# Editing a nanobody against a Haladaptatus cupin protein

The target is a cupin domain-containing protein from the archaeon Haladaptatus, and the sequence used here may be just one domain of it.

Target sequence: MTDPDPVVRRADDIEYEAVGAAEGMEKGVLIGDEQDAPNFAIRRFTLEPGAEVPEHTNEVEHEQYVLEGEYVVGIDGEEYEVEAGDSLLVPAGVVHWYRNESDVPGAFLCAVPNGDDEIRLV

Starting nanobody: QVQLVESGGGLVQAGGSLRLSCAASGFTIKNHIAAWYRQAPGKEREWVAAISAAGDRAKYADSVKGRFTISRDNAKNTVYLQMNSLKPEDTAVYYCYVLYVTAYWGQGTQVTVSA

Structure prediction before any mutation:
């Protein structure tokens, strides 16, 4: 099994794309498949003012760290107001959603194991 | 040395137009959410417009829809706010905002709309 080469990516080189299942969420893969990351990927997500991400599940768990702003996360039927500096665990298969009611963007870092990170709407 | 510098403000009569510019230095504005906010004397700062990181979607506050247009020119590393059909109620200091690594704000540019 070949170890990946060391890599540093600059903030300006990360491309963001809209998350098709969501309104106002964009995703940037910081380190992942394209860097041959062997175990997990790190992504940065942004939530535009007024963003709404519907209830969904994923086959893999997500570990998150809030980078900017404040917003609401629903996890397994409970609502959590989160702000920059907070950490979250969304277990595999658990229904969750996001809502940014602030007039400023939110952002979070998300670590996810390699595997099927497909969004499945409920 | 990340900086956002607004320009293009000034005095204009009601019904007129202005184009605000927000020049970024120290980073590339491409792929980052950008927005405009404004603050009138004695009021809280309010959101005016935003453009998505991909640049393919724009959103506007109800009070400016149909009159203002946000855009981005990546080659010039600049965000714009085209303001048409200006009203005295649009008088405010306008601030550029970019969500780069963290949130960055410009210093503001004054827009004054006379009756």

The site spanned a helical stretch of the target (Ala11, Asp12), several strands (Glu26, Arg44, Thr46, Glu48, Glu68) and nearby loops, including Ile14 to Ala18 and Asp103 to Pro105. The nanobody met it with its three binding loops, CDR1 to CDR3, and part of its framework. Numbering is sequential along each chain and follows no antibody scheme.

Each variant was made from the best design so far, called the reference, and compared with it. All structures and outcomes came from computer predictions, and none was measured.

## Ile29→Phe/Tyr100→Arg

Ile29→Phe/Tyr100→Arg was predicted to make the binder far less potent than the reference. In CDR3, Tyr100 had rested against the target's Ala11 and Asp12, hydrogen bonding to Asp12 and, through its backbone, to Arg44. Ile29, in CDR1, had no steady target contact. The variant could not be placed reliably. Trading an aromatic ring for a positive charge near the target's Arg44 may have hurt, but the two edits were not separated.

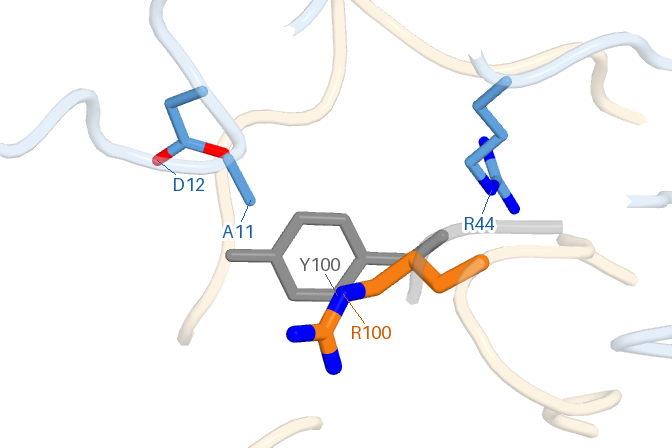
Tyr100→Arg, laid onto the earlier pose, with the old side chain gray, the new one orange and the target's Ala11, Asp12 and Arg44 blue. Each close-up shows one of several predicted models, with close polar atoms joined by dashes; a bond that most other predictions lack is treated as absent in the text.

## Arg57→Trp

If tested, Arg57→Trp should come out far behind the reference. This CDR2 arginine had formed a salt bridge with the target's Glu48, and with tryptophan no dependable binding pose emerged. The lost charge pair, the bulky ring or both could be responsible.

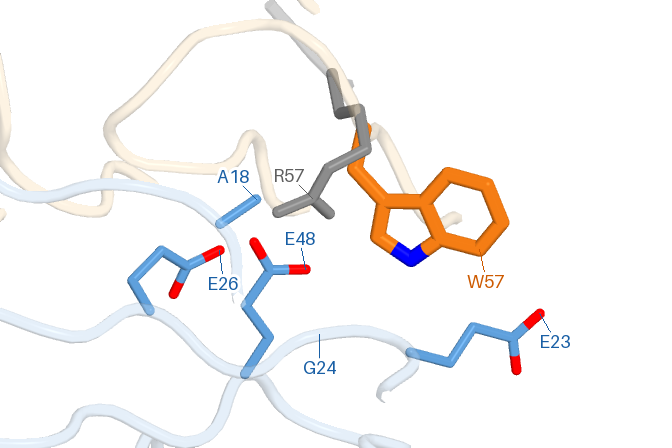
Arg57→Trp with the target's Glu23, Glu26 and Glu48.

## Ala103→His

With Ala103→His in place, predicted binding fell. The CDR3 alanine had only grazed the target's Glu68, whereas histidine lay against it and made a hydrogen bond. The added contact does not explain the decline, although burying polar groups can cost more than a new bond repays.

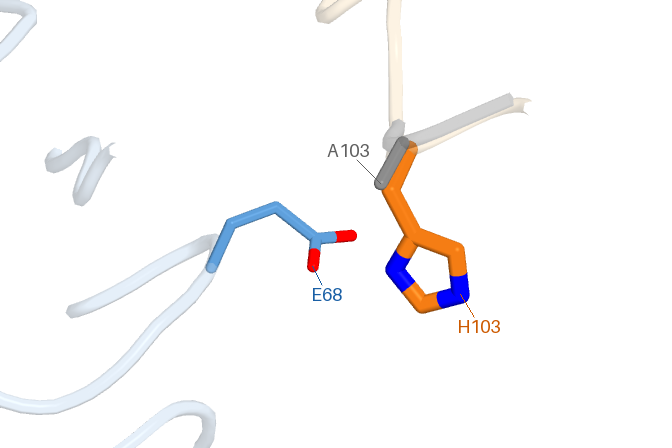
Ala103→His beside the target's Glu68.

## Thr102→Pro

Thr102→Pro was expected to leave the binder less potent than the reference. This CDR3 position lost its faint contact with the target's Glu68, while the binder's Ala103 settled against that glutamate and its Leu99 gained a backbone hydrogen bond to the target's Arg44. Proline restricts the backbone and removes an amide hydrogen, which may have suited this loop poorly despite those gains.

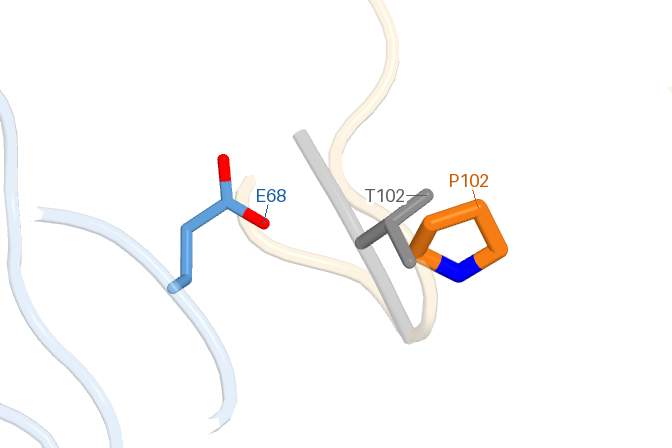
Thr102→Pro near the target's Glu68.

## Ile29→Val

In a test, Ile29→Val should finish ahead of the reference. Neither side chain made steady contact with the target, so the effect was presumably indirect, perhaps a change in how CDR1 sat.

Elsewhere, the binder's Asn31 met the target's Ile14, framework Arg45 formed a salt bridge with the target's Asp103, and framework Trp105 reached the target's Val104. The binder's Trp47 left Asp103, and its Tyr100 lost the hydrogen bond to the target's Asp12. This variant became the reference.

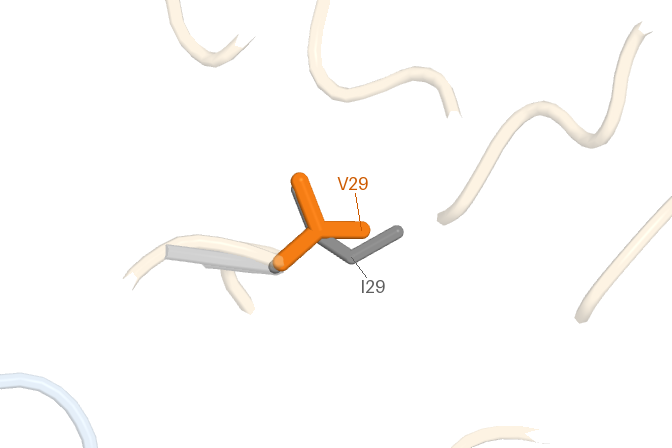
Ile29→Val, with no target residue close enough to be drawn.

## Ser52→Asp

Modelled binding dropped with Ser52→Asp. The CDR2 serine had sat just within reach of the target's Glu26 and Glu48, and aspartate put a negative charge close to both while pressing on Glu26. Repulsion is the likely cause. The binder's Lys59 also lost its hydrogen bond to the backbone of the target's Pro49.

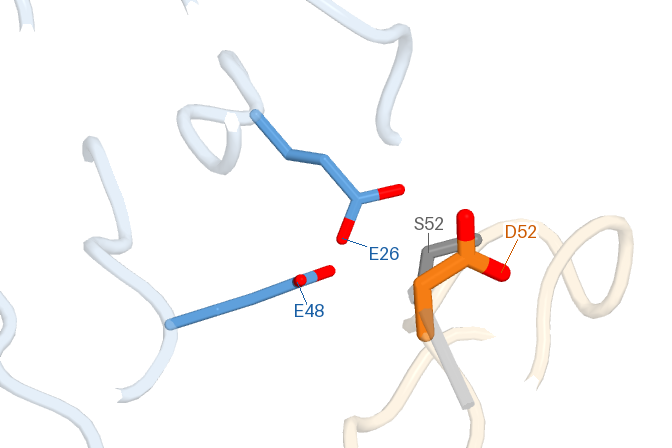
Ser52→Asp with the target's Glu26 and Glu48.

## Thr28→Ile/Tyr97→Gln

Thr28→Ile/Tyr97→Gln was predicted to render the binder much less potent. Thr28 in CDR1 had leaned on the target's Asp12 and given it a backbone hydrogen bond, while Tyr97 in CDR3 had lain against the target's Pro105. The variant had no trustworthy pose. One edit removed a hydroxyl near an acid and the other removed a ring from a nonpolar contact, so either could have done the damage.

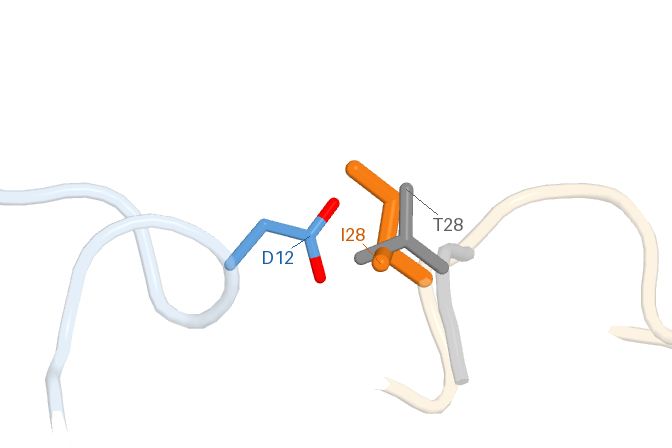
Thr28→Ile beside the target's Asp12.

## Tyr97→Arg

Put to the test, Tyr97→Arg should trail the reference by a wide margin. This single edit was enough to leave the binder without a convincing placement. Aromatic rings fit well against proline, and a flexible, charged arginine was probably a poor partner for the target's Pro105. Losing Tyr97 may therefore have hurt the previous variant too.

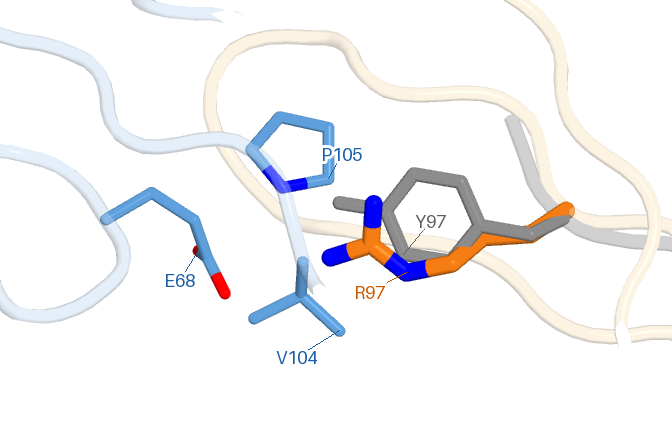
Tyr97→Arg, laid onto the earlier pose, with the target's Glu68, Val104 and Pro105.

## Ala53→Tyr

With Ala53→Tyr in CDR2, computed binding weakened. Alanine had touched the target's Tyr16 and made a backbone hydrogen bond to its Glu26. Tyrosine touched both but lost the bond. Some contacts appeared elsewhere, yet the binder's Thr28 let go of the target's Asp12, and its Asn31 lost a hydrogen bond to the target's Ile14 backbone. The large ring seems to have shifted the binder at the expense of CDR1.

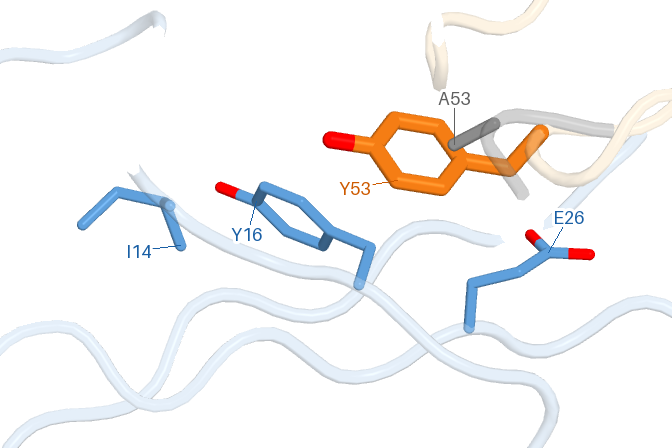
Ala53→Tyr with the target's Ile14, Tyr16 and Glu26.

## Thr28→Asn/Ser52→Pro

Thr28→Asn/Ser52→Pro was expected to make the binder more potent than the reference. Asn28 kept threonine's contacts with the target's Asp12 and added a hydrogen bond to it. Pro52, like serine, only skimmed the target's Glu26 and Glu48.

Nearby, the binder's Lys59 traded its bond to the target's Pro49 for a salt bridge with Glu48, and the binder's Asp56 no longer sat close to the like-charged Glu26. Proline may have shaped CDR2 helpfully, but neither edit can be credited alone. Both joined Val29 in the new reference.

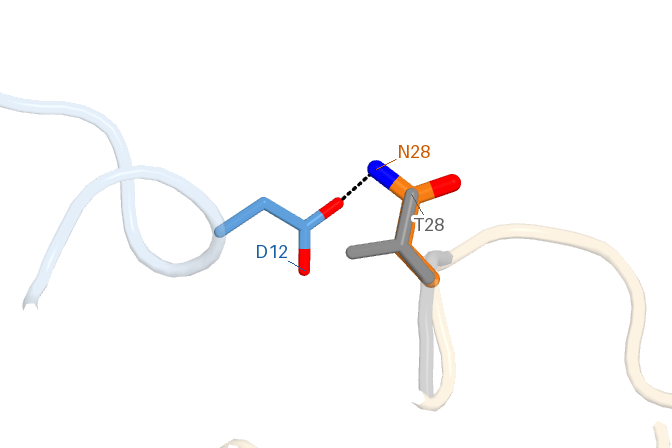
Thr28→Asn beside the target's Asp12.

## Ala54→Arg/Ala103→Asn

If tested, Ala54→Arg/Ala103→Asn should land far behind the reference. Ala54 in CDR2 had nestled against the target's Glu17 and bonded through its backbone to Glu26, while the binder's Ala103 had rested on the target's Glu68. No reliable complex was obtained. Arginine might seem a natural match for these acids, but it may have been too large, and the asparagine could also be to blame.

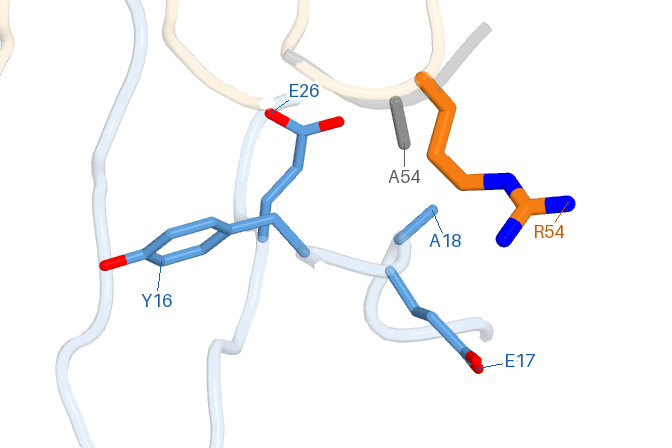
Ala54→Arg with the target's Tyr16, Glu17, Ala18 and Glu26.

## Val101→Met

With Val101→Met in place, predicted binding declined. The CDR3 valine had brushed the target's Ala11 and Arg44. Methionine made fuller contact with Ala11, but the binder's Leu99 came away from the target's Thr46. The shorter, branched valine may have supported the loop better.

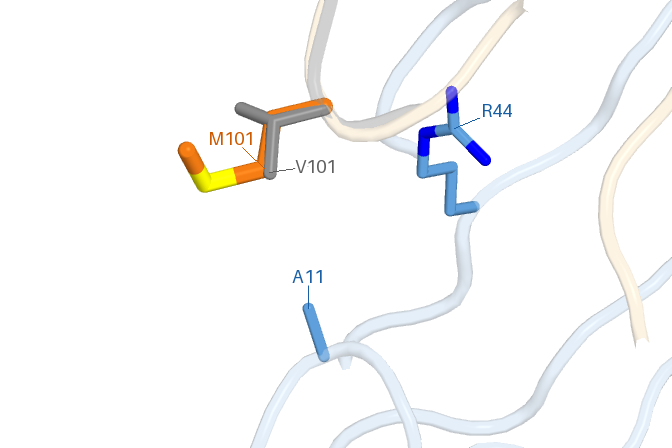
Val101→Met near the target's Ala11 and Arg44.

## Phe27→Tyr/Pro52→Gly

Phe27→Tyr/Pro52→Gly was predicted to leave the binder far less potent. Both positions kept their marginal contacts, 27 with the target's Asp12 and 52 with its Glu26 and Glu48. However, the binder's Asn28 backbone and His32 lost hydrogen bonds to Asp12, and its Lys59 lost the salt bridge to Glu48, although Tyr100 in CDR3 regained its bond to Asp12. Glycine may have loosened CDR2, or the new hydroxyl may have disturbed CDR1.

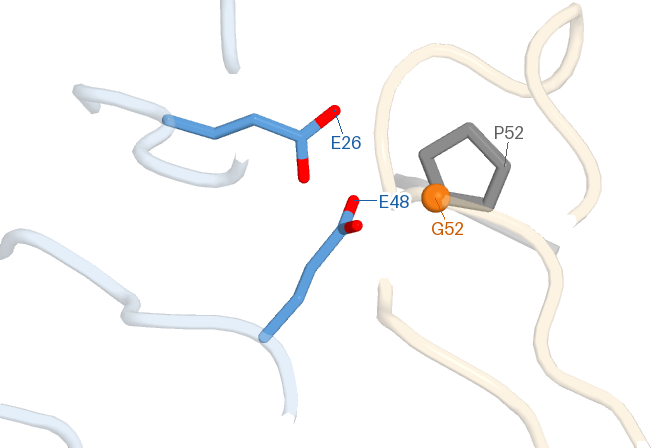
Pro52→Gly with the target's Glu26 and Glu48.

## Phe27→Asn

In a test, Phe27→Asn should fall behind the reference. Both side chains scarcely reached the target's Asp12, and the binder's Leu99 lost contact with the target's Thr46. These contacts explain little. Phenylalanine here often supports CDR1 from within, a job asparagine would probably do poorly.

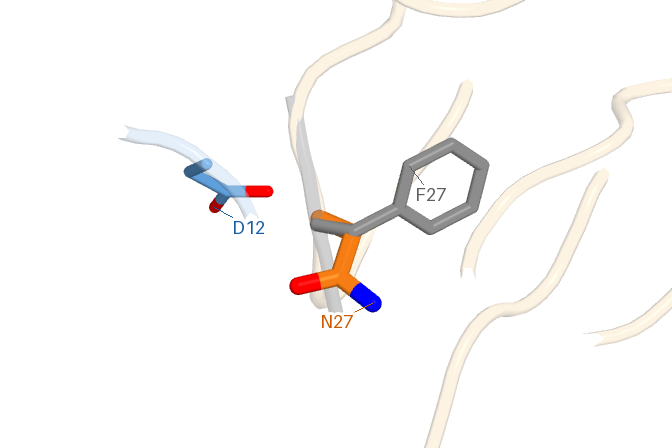
Phe27→Asn near the target's Asp12.

## Asn28→Ser

With Asn28→Ser, modelled binding stayed about level. Serine kept the backbone hydrogen bond to the target's Asp12 but gave up asparagine's additional bond and close packing. Those extras apparently mattered little, which hints that Pro52 contributed to the earlier paired gain. The reference kept Asn28.

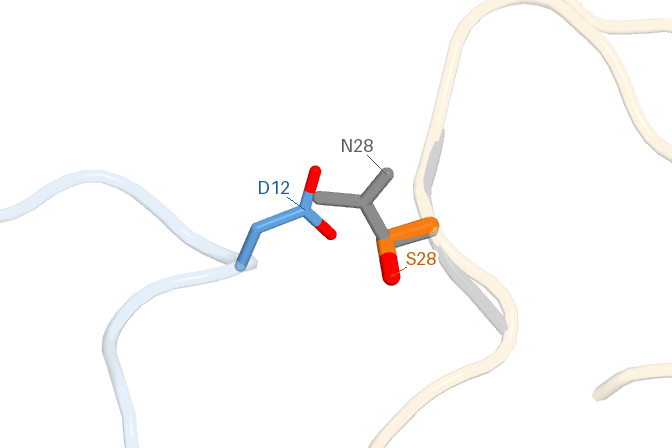
Asn28→Ser beside the target's Asp12.

## His32→Arg

His32→Arg was expected to render the binder more potent than the reference. The CDR1 histidine had hydrogen bonded to the target's Asp12. Arginine instead bonded to the backbone of the target's Ala11 and Ile14 and lay against its Tyr16. The binder's Tyr100 recovered its bond to Asp12, while its Ala53 lost contact with Tyr16.

Arginine's long reach and several hydrogen bond donors probably suited these backbone carbonyls, with no salt bridge involved. Arg32 was carried into the new reference.

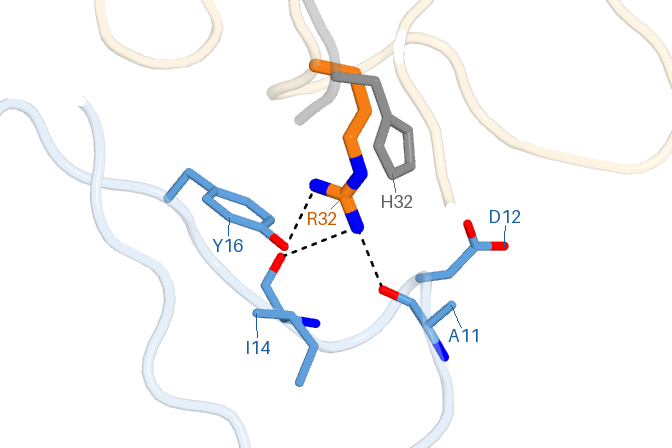
His32→Arg with the target's Ala11, Asp12, Ile14 and Tyr16.

## Pro52→Val/Lys59→His

If tested, Pro52→Val/Lys59→His should come out behind the reference. Lys59 in CDR2 had by then formed salt bridges with the target's Glu23 and Glu48, whereas histidine, mostly neutral, offered only a hydrogen bond to Glu48. Val52 gained contact with Glu48, and the binder's Arg32 came close to the target's like-charged Arg44. The lost salt bridges are a plausible cause, though removing proline may also have counted.

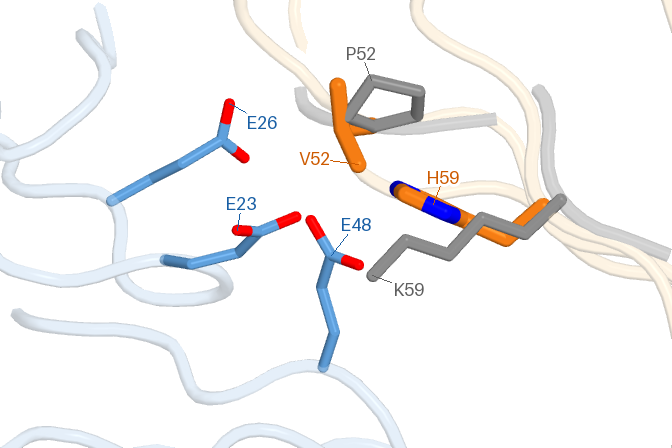
Pro52→Val/Lys59→His with the target's Glu23, Glu26 and Glu48.

## Ala103→His alongside Arg32

With Ala103→His added to the updated reference, predicted binding fell again. Alanine already sat against the target's Glu68. Histidine kept that contact and added a hydrogen bond, and the binder's Thr102 bonded to Glu68 as well. In both backgrounds, extra bonding failed to offset some cost that the contacts did not reveal.

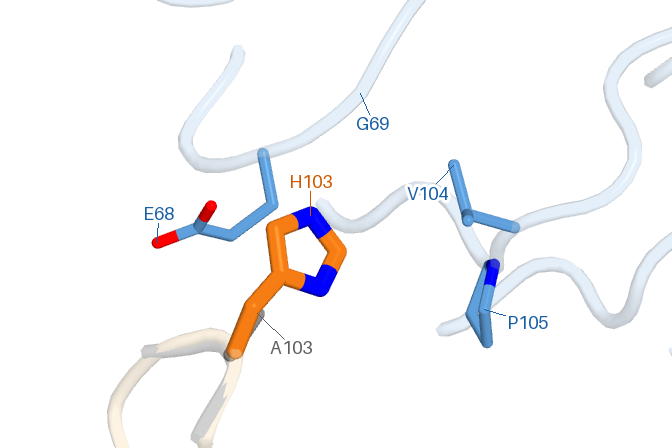
Ala103→His with the target's Glu68, Gly69, Val104 and Pro105.

## What this target wants from a binder

The best design carried Thr28→Asn/Ile29→Val/His32→Arg/Ser52→Pro. It was predicted to bind far better than the starting nanobody, with a confidently modelled interface.

Final sequence: QVQLVESGGGLVQAGGSLRLSCAASGFNVKNRIAAWYRQAPGKEREWVAAIPAAGDRAKYADSVKGRFTISRDNAKNTVYLQMNSLKPEDTAVYYCYVLYVTAYWGQGTQVTVSA

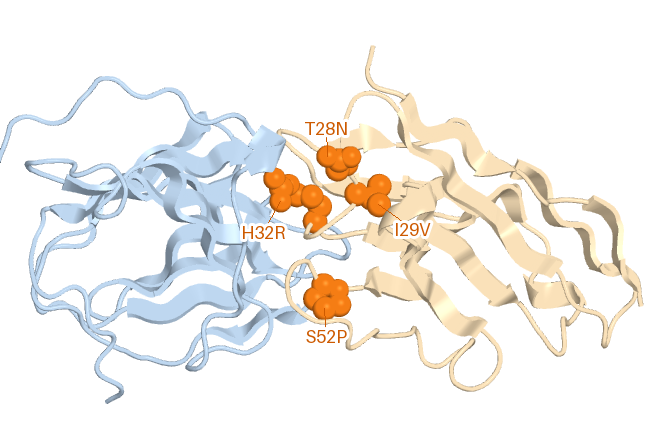
The final complex, with the target pale blue, the binder pale orange and the side chains that differ from the start as orange spheres.

Along the target's Ala11 to Tyr16, the predictions favored a long hydrogen bond donor, arginine, at binder position 32, alongside the retained Asn31 and aromatic Tyr100. A small polar residue, asparagine or serine, served at 28. Phe27 and Val29 were preferred despite little or no target contact.

Facing the target's Glu23, Glu26 and Glu48, the favored CDR2 had proline at 52, positive side chains at 57 and 59, and small residues at 53 and 54 whose backbones bonded to Glu26. The target's Asp103 to Pro105 loop was held by the binder's aromatic Tyr37, Tyr97 and Trp105 and its charged Arg45. The binder's nonpolar Leu99 and small Ala103 met the target's Glu68, with Leu99 also covering Thr46.

The predictions argued against an acid at binder position 52, bulky rings at 53 or 57, replacing the ring at 97, methionine at 101, proline at 102 and histidine at 103. Several of those edits added contacts, so a busier interface alone was a poor guide to stronger predicted binding.